Nanobody edits against an RNA-binding S4 domain-containing protein

The surface this nanobody covered was a patch of helix, strand and loop on an RNA-binding S4 domain-containing protein from a Synergistaceae bacterium, with hydrophobic side chains lying among charged ones. Every structure here was computed, as was every verdict on whether an edit helped, hurt or preserved binding; nothing was measured.

Target sequence: MRIDLFLKLSRLVKRRSAAREMVELGAVKLNGRTVKPSAEVRMADRIEIAYPRRVVLVEVLSEEVRGRGRENSMVRVLEDRRVNSDSTWEYRLDSWEK

Starting nanobody: QVQLVESGGGLVQAGGSLRLSCAASGSTSRIWTAGWYRQAPGKQREVVATSTFLDETDYADSVKGRFTISRDNDKNTVDLQMNNLKPEDTADYYCRAEFLQRGARIEDYWGQGTQVTVSS

Modelled complex:
Amino acid sequence: MRIDLFLKLSRLVKRRSAAREMVELGAVKLNGRTVKPSAEVRMADRIEIAYPRRVVLVEVLSEEVRGRGRENSMVRVLEDRRVNSDSTWEYRLDSWEK
Amino acid sequence: QVQLVESGGGLVQAGGSLRLSCAASGSTSRIWTAGWYRQAPGKQREVVATSTFLDETDYADSVKGRFTISRDNDKNTVDLQMNNLKPEDTADYYCRAEFLQRGARIEDYWGQGTQVTVSS
Repeated sequence: MRIDLFLKLSRLVKRRSAAREMVELGAVKLNGRTVKPSAEVRMADRIEIAYPRRVVLVEVLSEEVRGRGRENSMVRVLEDRRVNSDSTWEYRLDSWEK
Repeated sequence: QVQLVESGGGLVQAGGSLRLSCAASGSTSRIWTAGWYRQAPGKQREVVATSTFLDETDYADSVKGRFTISRDNDKNTVDLQMNNLKPEDTADYYCRAEFLQRGARIEDYWGQGTQVTVSS
């Protein structure tokens, strides 16, 4: 499954167009690397997402959407770090360095 | 180079409304975060309202229910609708925007400010 579609279907990003733009601009890493929106996501992949107010790391559990429940069965959250909007991006960039 | 230009400030009676607009010129980049800040004479600058690329918003307690921040991607603007204005809302209002560039780089800009005066 394409990573831009995966981000939408897993509800990590509400709109697919926003997910694609985030990936294109480098706000999303797949297994530690920036990728194209068409990059394929597989089980056990790790996705880092730099949101405006959070940095989230997930592990892929499923490439398939199962049901319409509120529980996200496609990913397991490994890290979820909230950031302050007044200083958010510089803090997020520091958090992305490994 | 990006420039942020505020407009819509002025003198208004208490209970009135104003709409502030912040226009970004010289950029094709995406607004990642944007906000309105204000500074009254003799006070520190404070955050009034913020909005993100993902439409998350936040407001100072003193303006909740009266002020609304919004973005227009087509016009590349960030607006603040201010309703039920009070004399304590009198301040210089500043637009701030962070732009997400390719390579996940963030550029941060401030507008020059627009004055809002609310008379009783």

Residues are numbered sequentially along each chain, not by an antibody scheme. All edits were to the binder, each trial building on the running best, which at first was the starting nanobody.

1. Q101F put an aromatic ring in CDR3, where Gln101 only grazed the target's Leu25. The variant ranked about level with the running best and was not kept. Phe101 hardly reached Leu25 either, so the ring probably had little target surface to bury itself against.

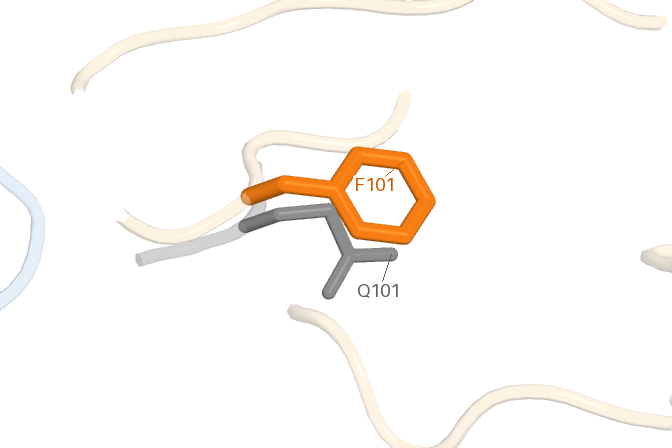
Q101F, with no target residue near enough to draw; close-ups show the old side chain in gray, the new one in orange and target residues in blue. Throughout, dashed lines are the polar contacts of just the one model drawn; only those that persist from model to model count as bonds in the text.

2. W32I in CDR1 was paired with G103Y in CDR3. Trp32 had rested against the target's Met22, Tyr51 and Pro52, while Gly103 made a backbone-to-backbone hydrogen bond with the target's Leu25. The pair was computed to be strongly unfavorable and was dropped. No reliable binding pose emerged. Losing the broad indole or crowding the CDR3 turn could each explain that, and the trial did not separate them.

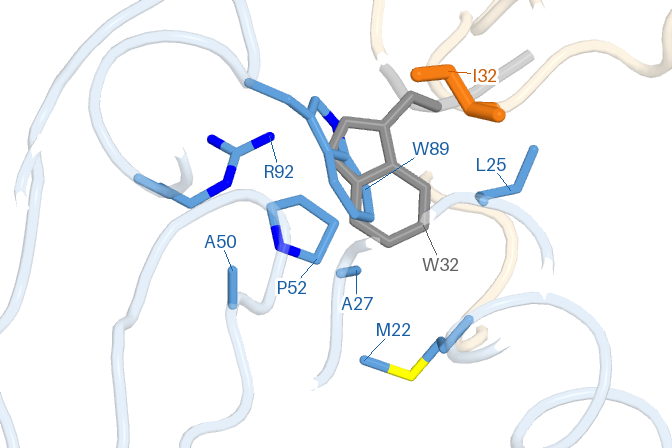
W32I among target residues including Met22, Ala27, Pro52 and Trp89.

3. W32S came with S51N in CDR2. Trp32 lay on the target's Met22, Tyr51 and Pro52, and Ser51 just brushed the target's Arg53. This variant was far less likely to bind, by the model, and was set aside. It could not be placed with confidence. A small polar serine would plausibly leave the hydrophobic patch uncovered, though Asn51 may have contributed.

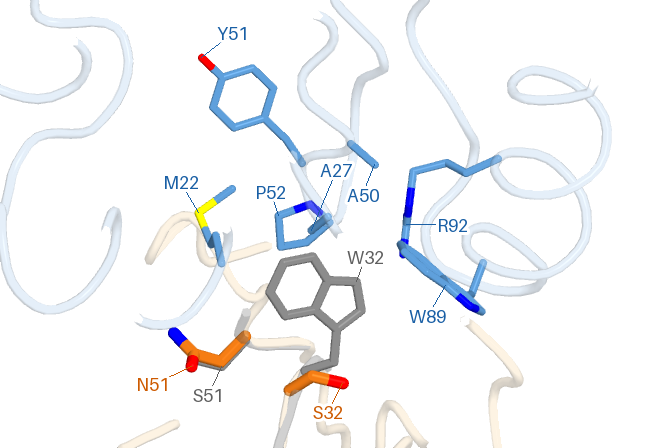
W32S, from the W32S and S51N variant overlaid on the earlier pose, near the target's Met22, Tyr51 and Pro52.

4. R102K and I106Y both altered CDR3. Arg102 had hydrogen-bonded to the backbone of the target's Glu24, and Ile106 had no consistent target contact. Expected affinity was essentially unchanged, so the running best stood. Lys102 only skimmed Glu24 and Leu25, while Tyr106 settled against the target's Trp96. The lost bond and new packing may have cancelled, or neither may have mattered much.

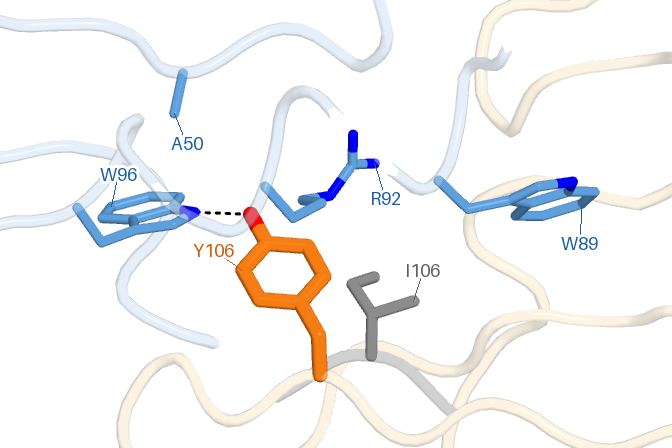
I106Y with the target's Ala50, Trp89, Arg92 and Trp96.

5. F53G removed a CDR2 side chain that lay across the target's helical Ala18, Glu21 and Met22. The result was expected to be a much weaker binder and was discarded. The model found no dependable pose. Glycine has nothing to cover that helix face with and also loosens the backbone, so the ring had probably served as an anchor.

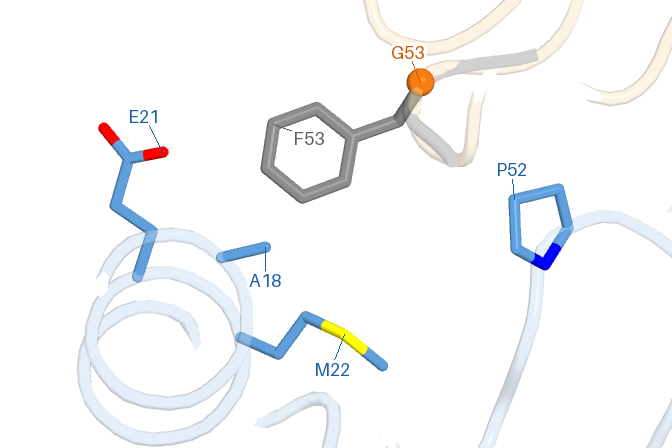
F53G overlaid on the earlier pose, by the target's Ala18, Glu21, Met22 and Pro52.

6. W32F, made alone, put a smaller aromatic in place of the tryptophan that met the target's Met22, Tyr51 and Pro52. It ranked lower and was not adopted. Phe32 held no steady target contact, and as the pose moved, the binder's Phe53 gained the target's Pro52 but lost Glu21. Aromatic character alone seemed insufficient; the site apparently needed the reach of the full indole.

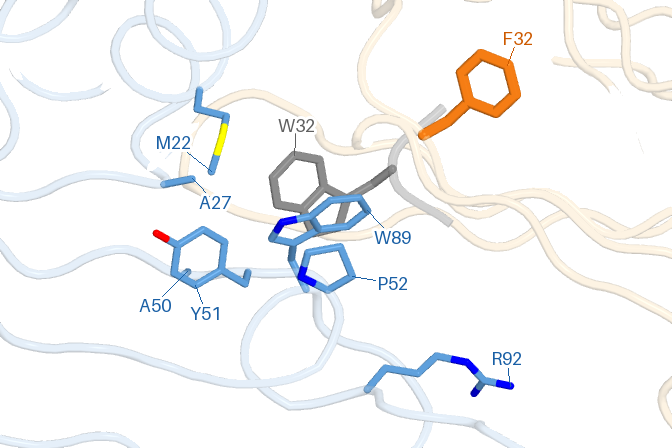
W32F amid the target's Met22, Ala27, Tyr51, Pro52 and Trp89.

7. F53N placed a polar amide where the phenyl ring had covered the target's Ala18, Glu21 and Met22. The edit was expected to reduce affinity and was left behind. In a shifted pose, Asn53 made only slight contact with the target's Pro52, and the binder's Arg30 lost its salt bridge to Glu21. The ring may therefore have helped position neighboring CDR1 as well as covering the helix.

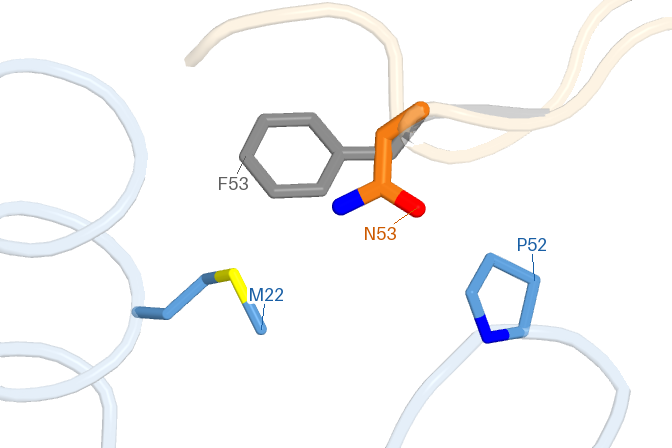
F53N near the target's Met22 and Pro52, with the old binder overlaid on the new pose.

8. R30S shortened a CDR1 residue that both leaned on the target's Glu21 and formed a salt bridge with it. The change was computed to be about neutral, and Arg30 stayed. Ser30 hydrogen-bonded to Glu21 through both its backbone and its side chain. A polar partner apparently sufficed here, without a positive charge.

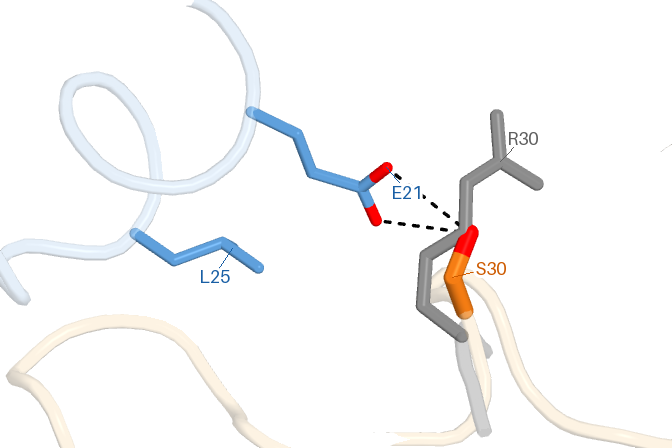
R30S beside the target's Glu21 and Leu25.

9. L100I moved the branch point of a CDR3 side chain that sat against the target's Leu25. The variant was expected to be a stronger binder and became the running best. Ile100 still lay against Leu25, while the pose adjusted and the binder's Arg30 stopped packing against Glu21. Those contacts did not explain the gain, although a beta-branched residue may have steadied the loop.

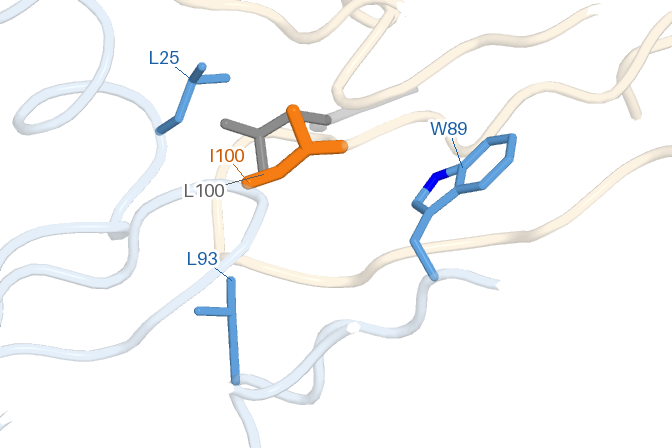
L100I with the target's Leu25, Trp89 and Leu93.

10. D55Y in CDR2 was combined with R96Q in CDR3. Asp55 had formed a salt bridge with the target's Arg15, whereas the binder's Arg96 had no stable target contact. The combination ranked far lower, and neither edit was retained. No trustworthy pose was found. Losing the charge pair with Arg15 was a plausible cause, but Arg96 could also have been supporting its loop.

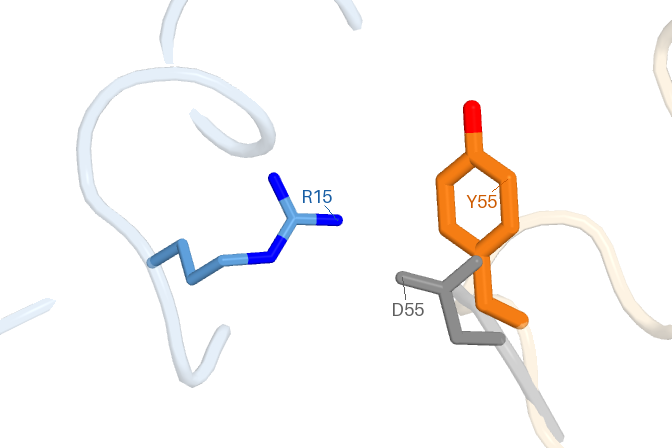
D55Y overlaid on the earlier pose, next to the target's Arg15.

11. F53L offered an aliphatic side chain in place of the ring on the target's Ala18, Glu21 and Met22. It was expected to reduce affinity sharply and was rejected. The complex could not be modelled confidently. Taken with glycine and asparagine, this suggested that the helix face wanted a broad, flat ring rather than mere hydrophobicity. Why leucine cost more than asparagine was unclear, though they were tried on different backgrounds.

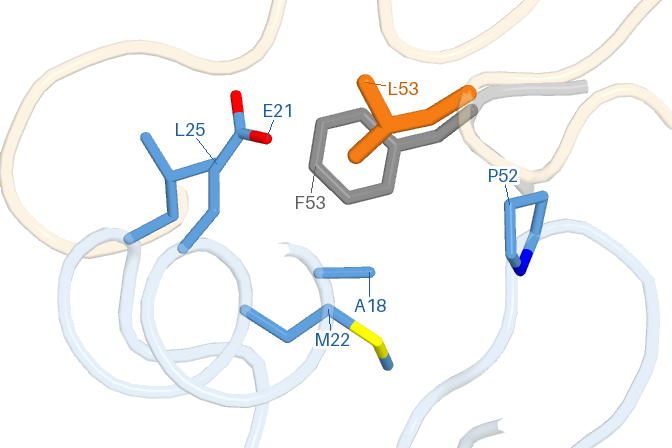
F53L facing the target's Ala18, Glu21, Met22, Leu25 and Pro52.

12. L54K introduced a positive charge in CDR2, where Leu54 nestled against the target's Tyr51 and Pro52. By the model, this variant was much less likely to bind, and it went no further. Its pose was left uncertain. Burying a charged amine against those largely nonpolar residues would probably be costly.

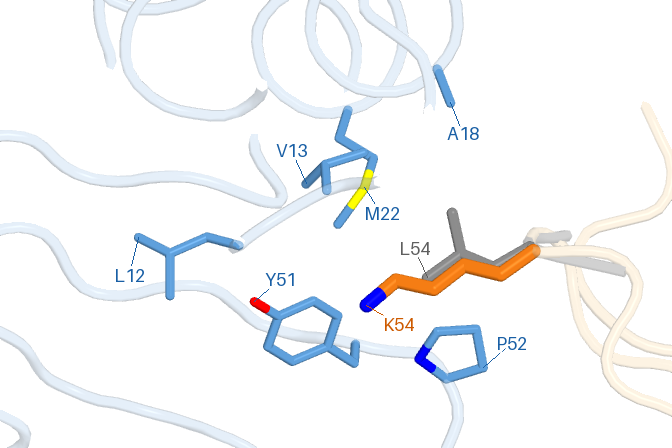
L54K overlaid on the earlier pose, near the target's Val13, Met22, Tyr51 and Pro52.

13. L54I swapped the same leucine, on the target's Tyr51 and Pro52, for its isomer. The design was expected to bind about as well as the running best, which kept Leu54. Ile54 held on to Tyr51 and Pro52 through a shift in pose. Set beside lysine, this implied that nonpolar character mattered more here than exact branching.

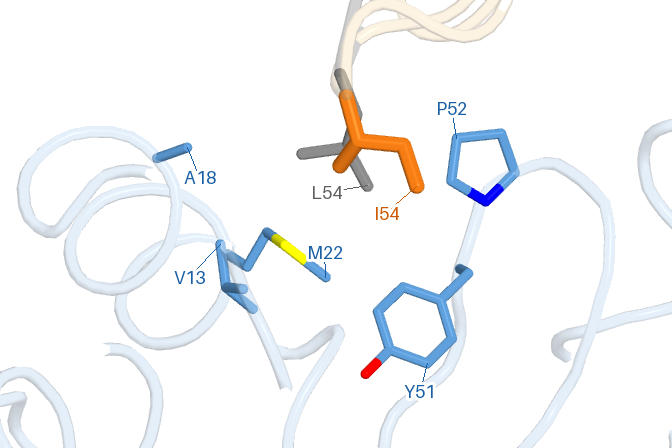
L54I with the target's Val13, Ala18, Met22, Tyr51 and Pro52.

14. F53D was made together with A104V in CDR3. Phe53 had covered the target's Ala18, Glu21 and Met22, and Ala104 shared a backbone hydrogen bond with the target's Leu25. The edits were computed to be highly unfavorable and were abandoned. No convincing pose remained. Aspartate would remove the ring and bring a negative charge near Glu21, which fitted the earlier losses at this position, but the role of Val104 was unresolved.

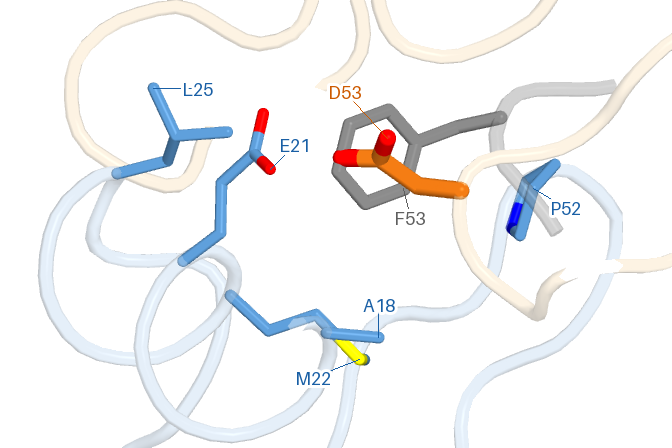
F53D by the target's Ala18, Glu21, Met22 and Leu25.

15. T33I in CDR1 was joined by Q101F in CDR3. Thr33 had only marginal contact with the target's Pro52, as did Gln101 with the target's Leu25. Together they were expected to enhance affinity, and both were carried into the new running best. The pose shifted and Ile33 packed against Pro52, while Phe101 still only grazed Leu25. Q101F alone had been neutral, which pointed toward the added nonpolar contact of Ile33, but that was on an earlier background and T33I was never tried alone.

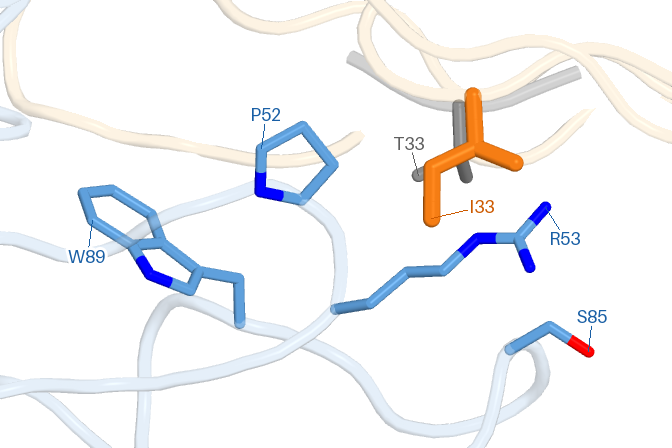
T33I with the target's Pro52, Arg53, Ser85 and Trp89.

16. G103D added an acidic side chain to the CDR3 glycine whose backbone bonded to that of the target's Leu25. The ranking hardly moved, and the edit was not taken up. Asp103 preserved the bond, and the binder's Ile106 picked up contact with the target's Thr88. Because the bond used main-chain atoms, it evidently did not require glycine.

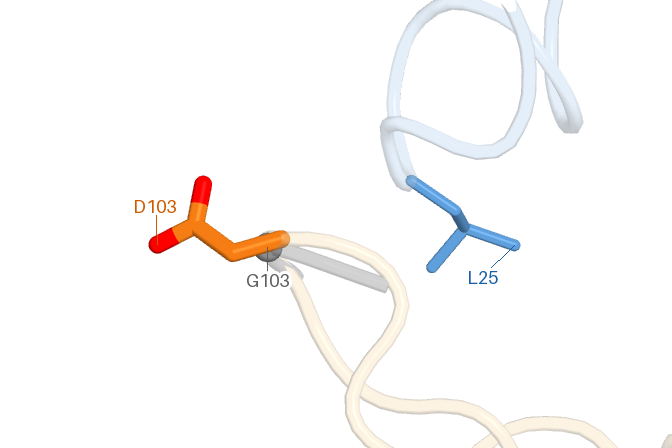
G103D next to the target's Leu25.

17. I100L restored the original leucine, and I106V trimmed another CDR3 residue. In the running best, Ile100 rested on the target's Leu25 and Ile106 on the target's Trp89. This variant was expected to be a far weaker binder, so both isoleucines stayed. Leu100 and Val106 kept the same partners, leaving the drop unexplained by contacts. Its direction agreed with the earlier preference for Ile100, but the smaller valine may also have fitted less snugly.

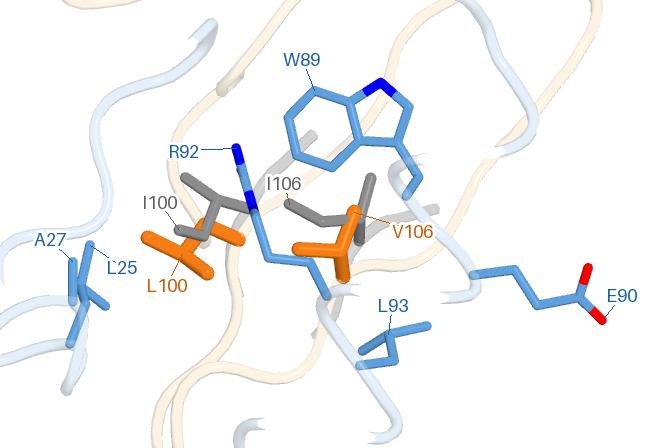
I100L and I106V among the target's Leu25, Ala27, Trp89 and Leu93.

18. R102K was made alone, at a CDR3 arginine that by now only skimmed the target's Glu24 and Leu25. The variant was about as likely to bind, by the model, and Arg102 was retained. Lys102 touched the same residues just as lightly, suggesting that either basic side chain could serve at this peripheral spot.

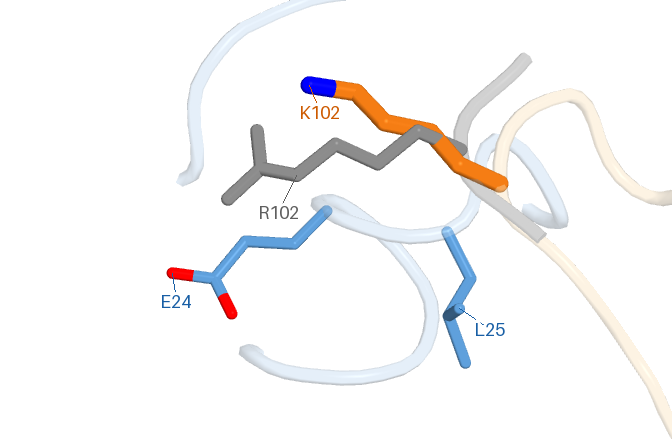
R102K near the target's Glu24 and Leu25.

The overall best was the design from trial 15, carrying T33I, L100I and Q101F. It ranked far higher than the starting nanobody, and its interface was predicted with confidence.

Final nanobody: QVQLVESGGGLVQAGGSLRLSCAASGSTSRIWIAGWYRQAPGKQREVVATSTFLDETDYADSVKGRFTISRDNDKNTVDLQMNNLKPEDTADYYCRAEFIFRGARIEDYWGQGTQVTVSS

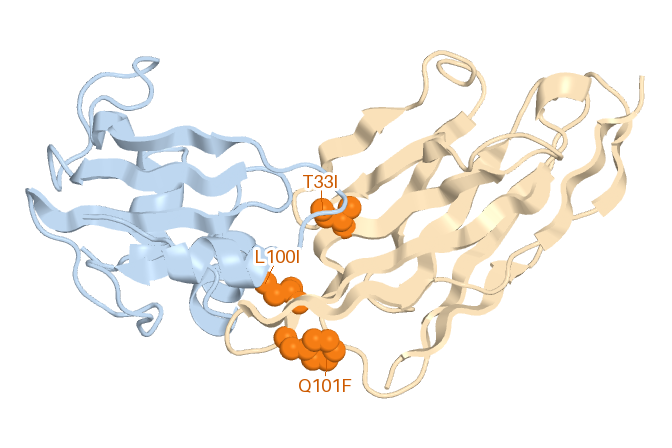
The whole final complex, with the target in pale blue, the binder in pale orange and side chains that differ from the start as orange spheres.

Above all, the predictions favored hydrophobic cover of the target's Met22, Tyr51 and Pro52. That meant tryptophan at binder position 32, which also reached Ala27 in the final model, phenylalanine at 53 across the Ala18, Glu21 and Met22 helix face, and leucine or isoleucine at 54. The best design added Ile33 against Pro52. In CDR3, the predictions favored isoleucine at 100 against the target's Leu25, alongside backbone hydrogen bonds to Leu25 from positions 103 and 104, with Ile106 on the target's Trp89.

Around that core, the final model paired the binder's Asp55 with the target's Arg15, Arg96 with Asp86, and Thr50 with Arg53, though none of these was tested alone. There was predicted latitude for arginine or serine at binder position 30 facing Glu21, and for the single edits tried at 101, 102 and 103. What the predictions argued against was shrinking Trp32, taking the ring from Phe53, or putting lysine at 54, and they gave reason for caution about removing Asp55 and Arg96 together or trading away both CDR3 isoleucines.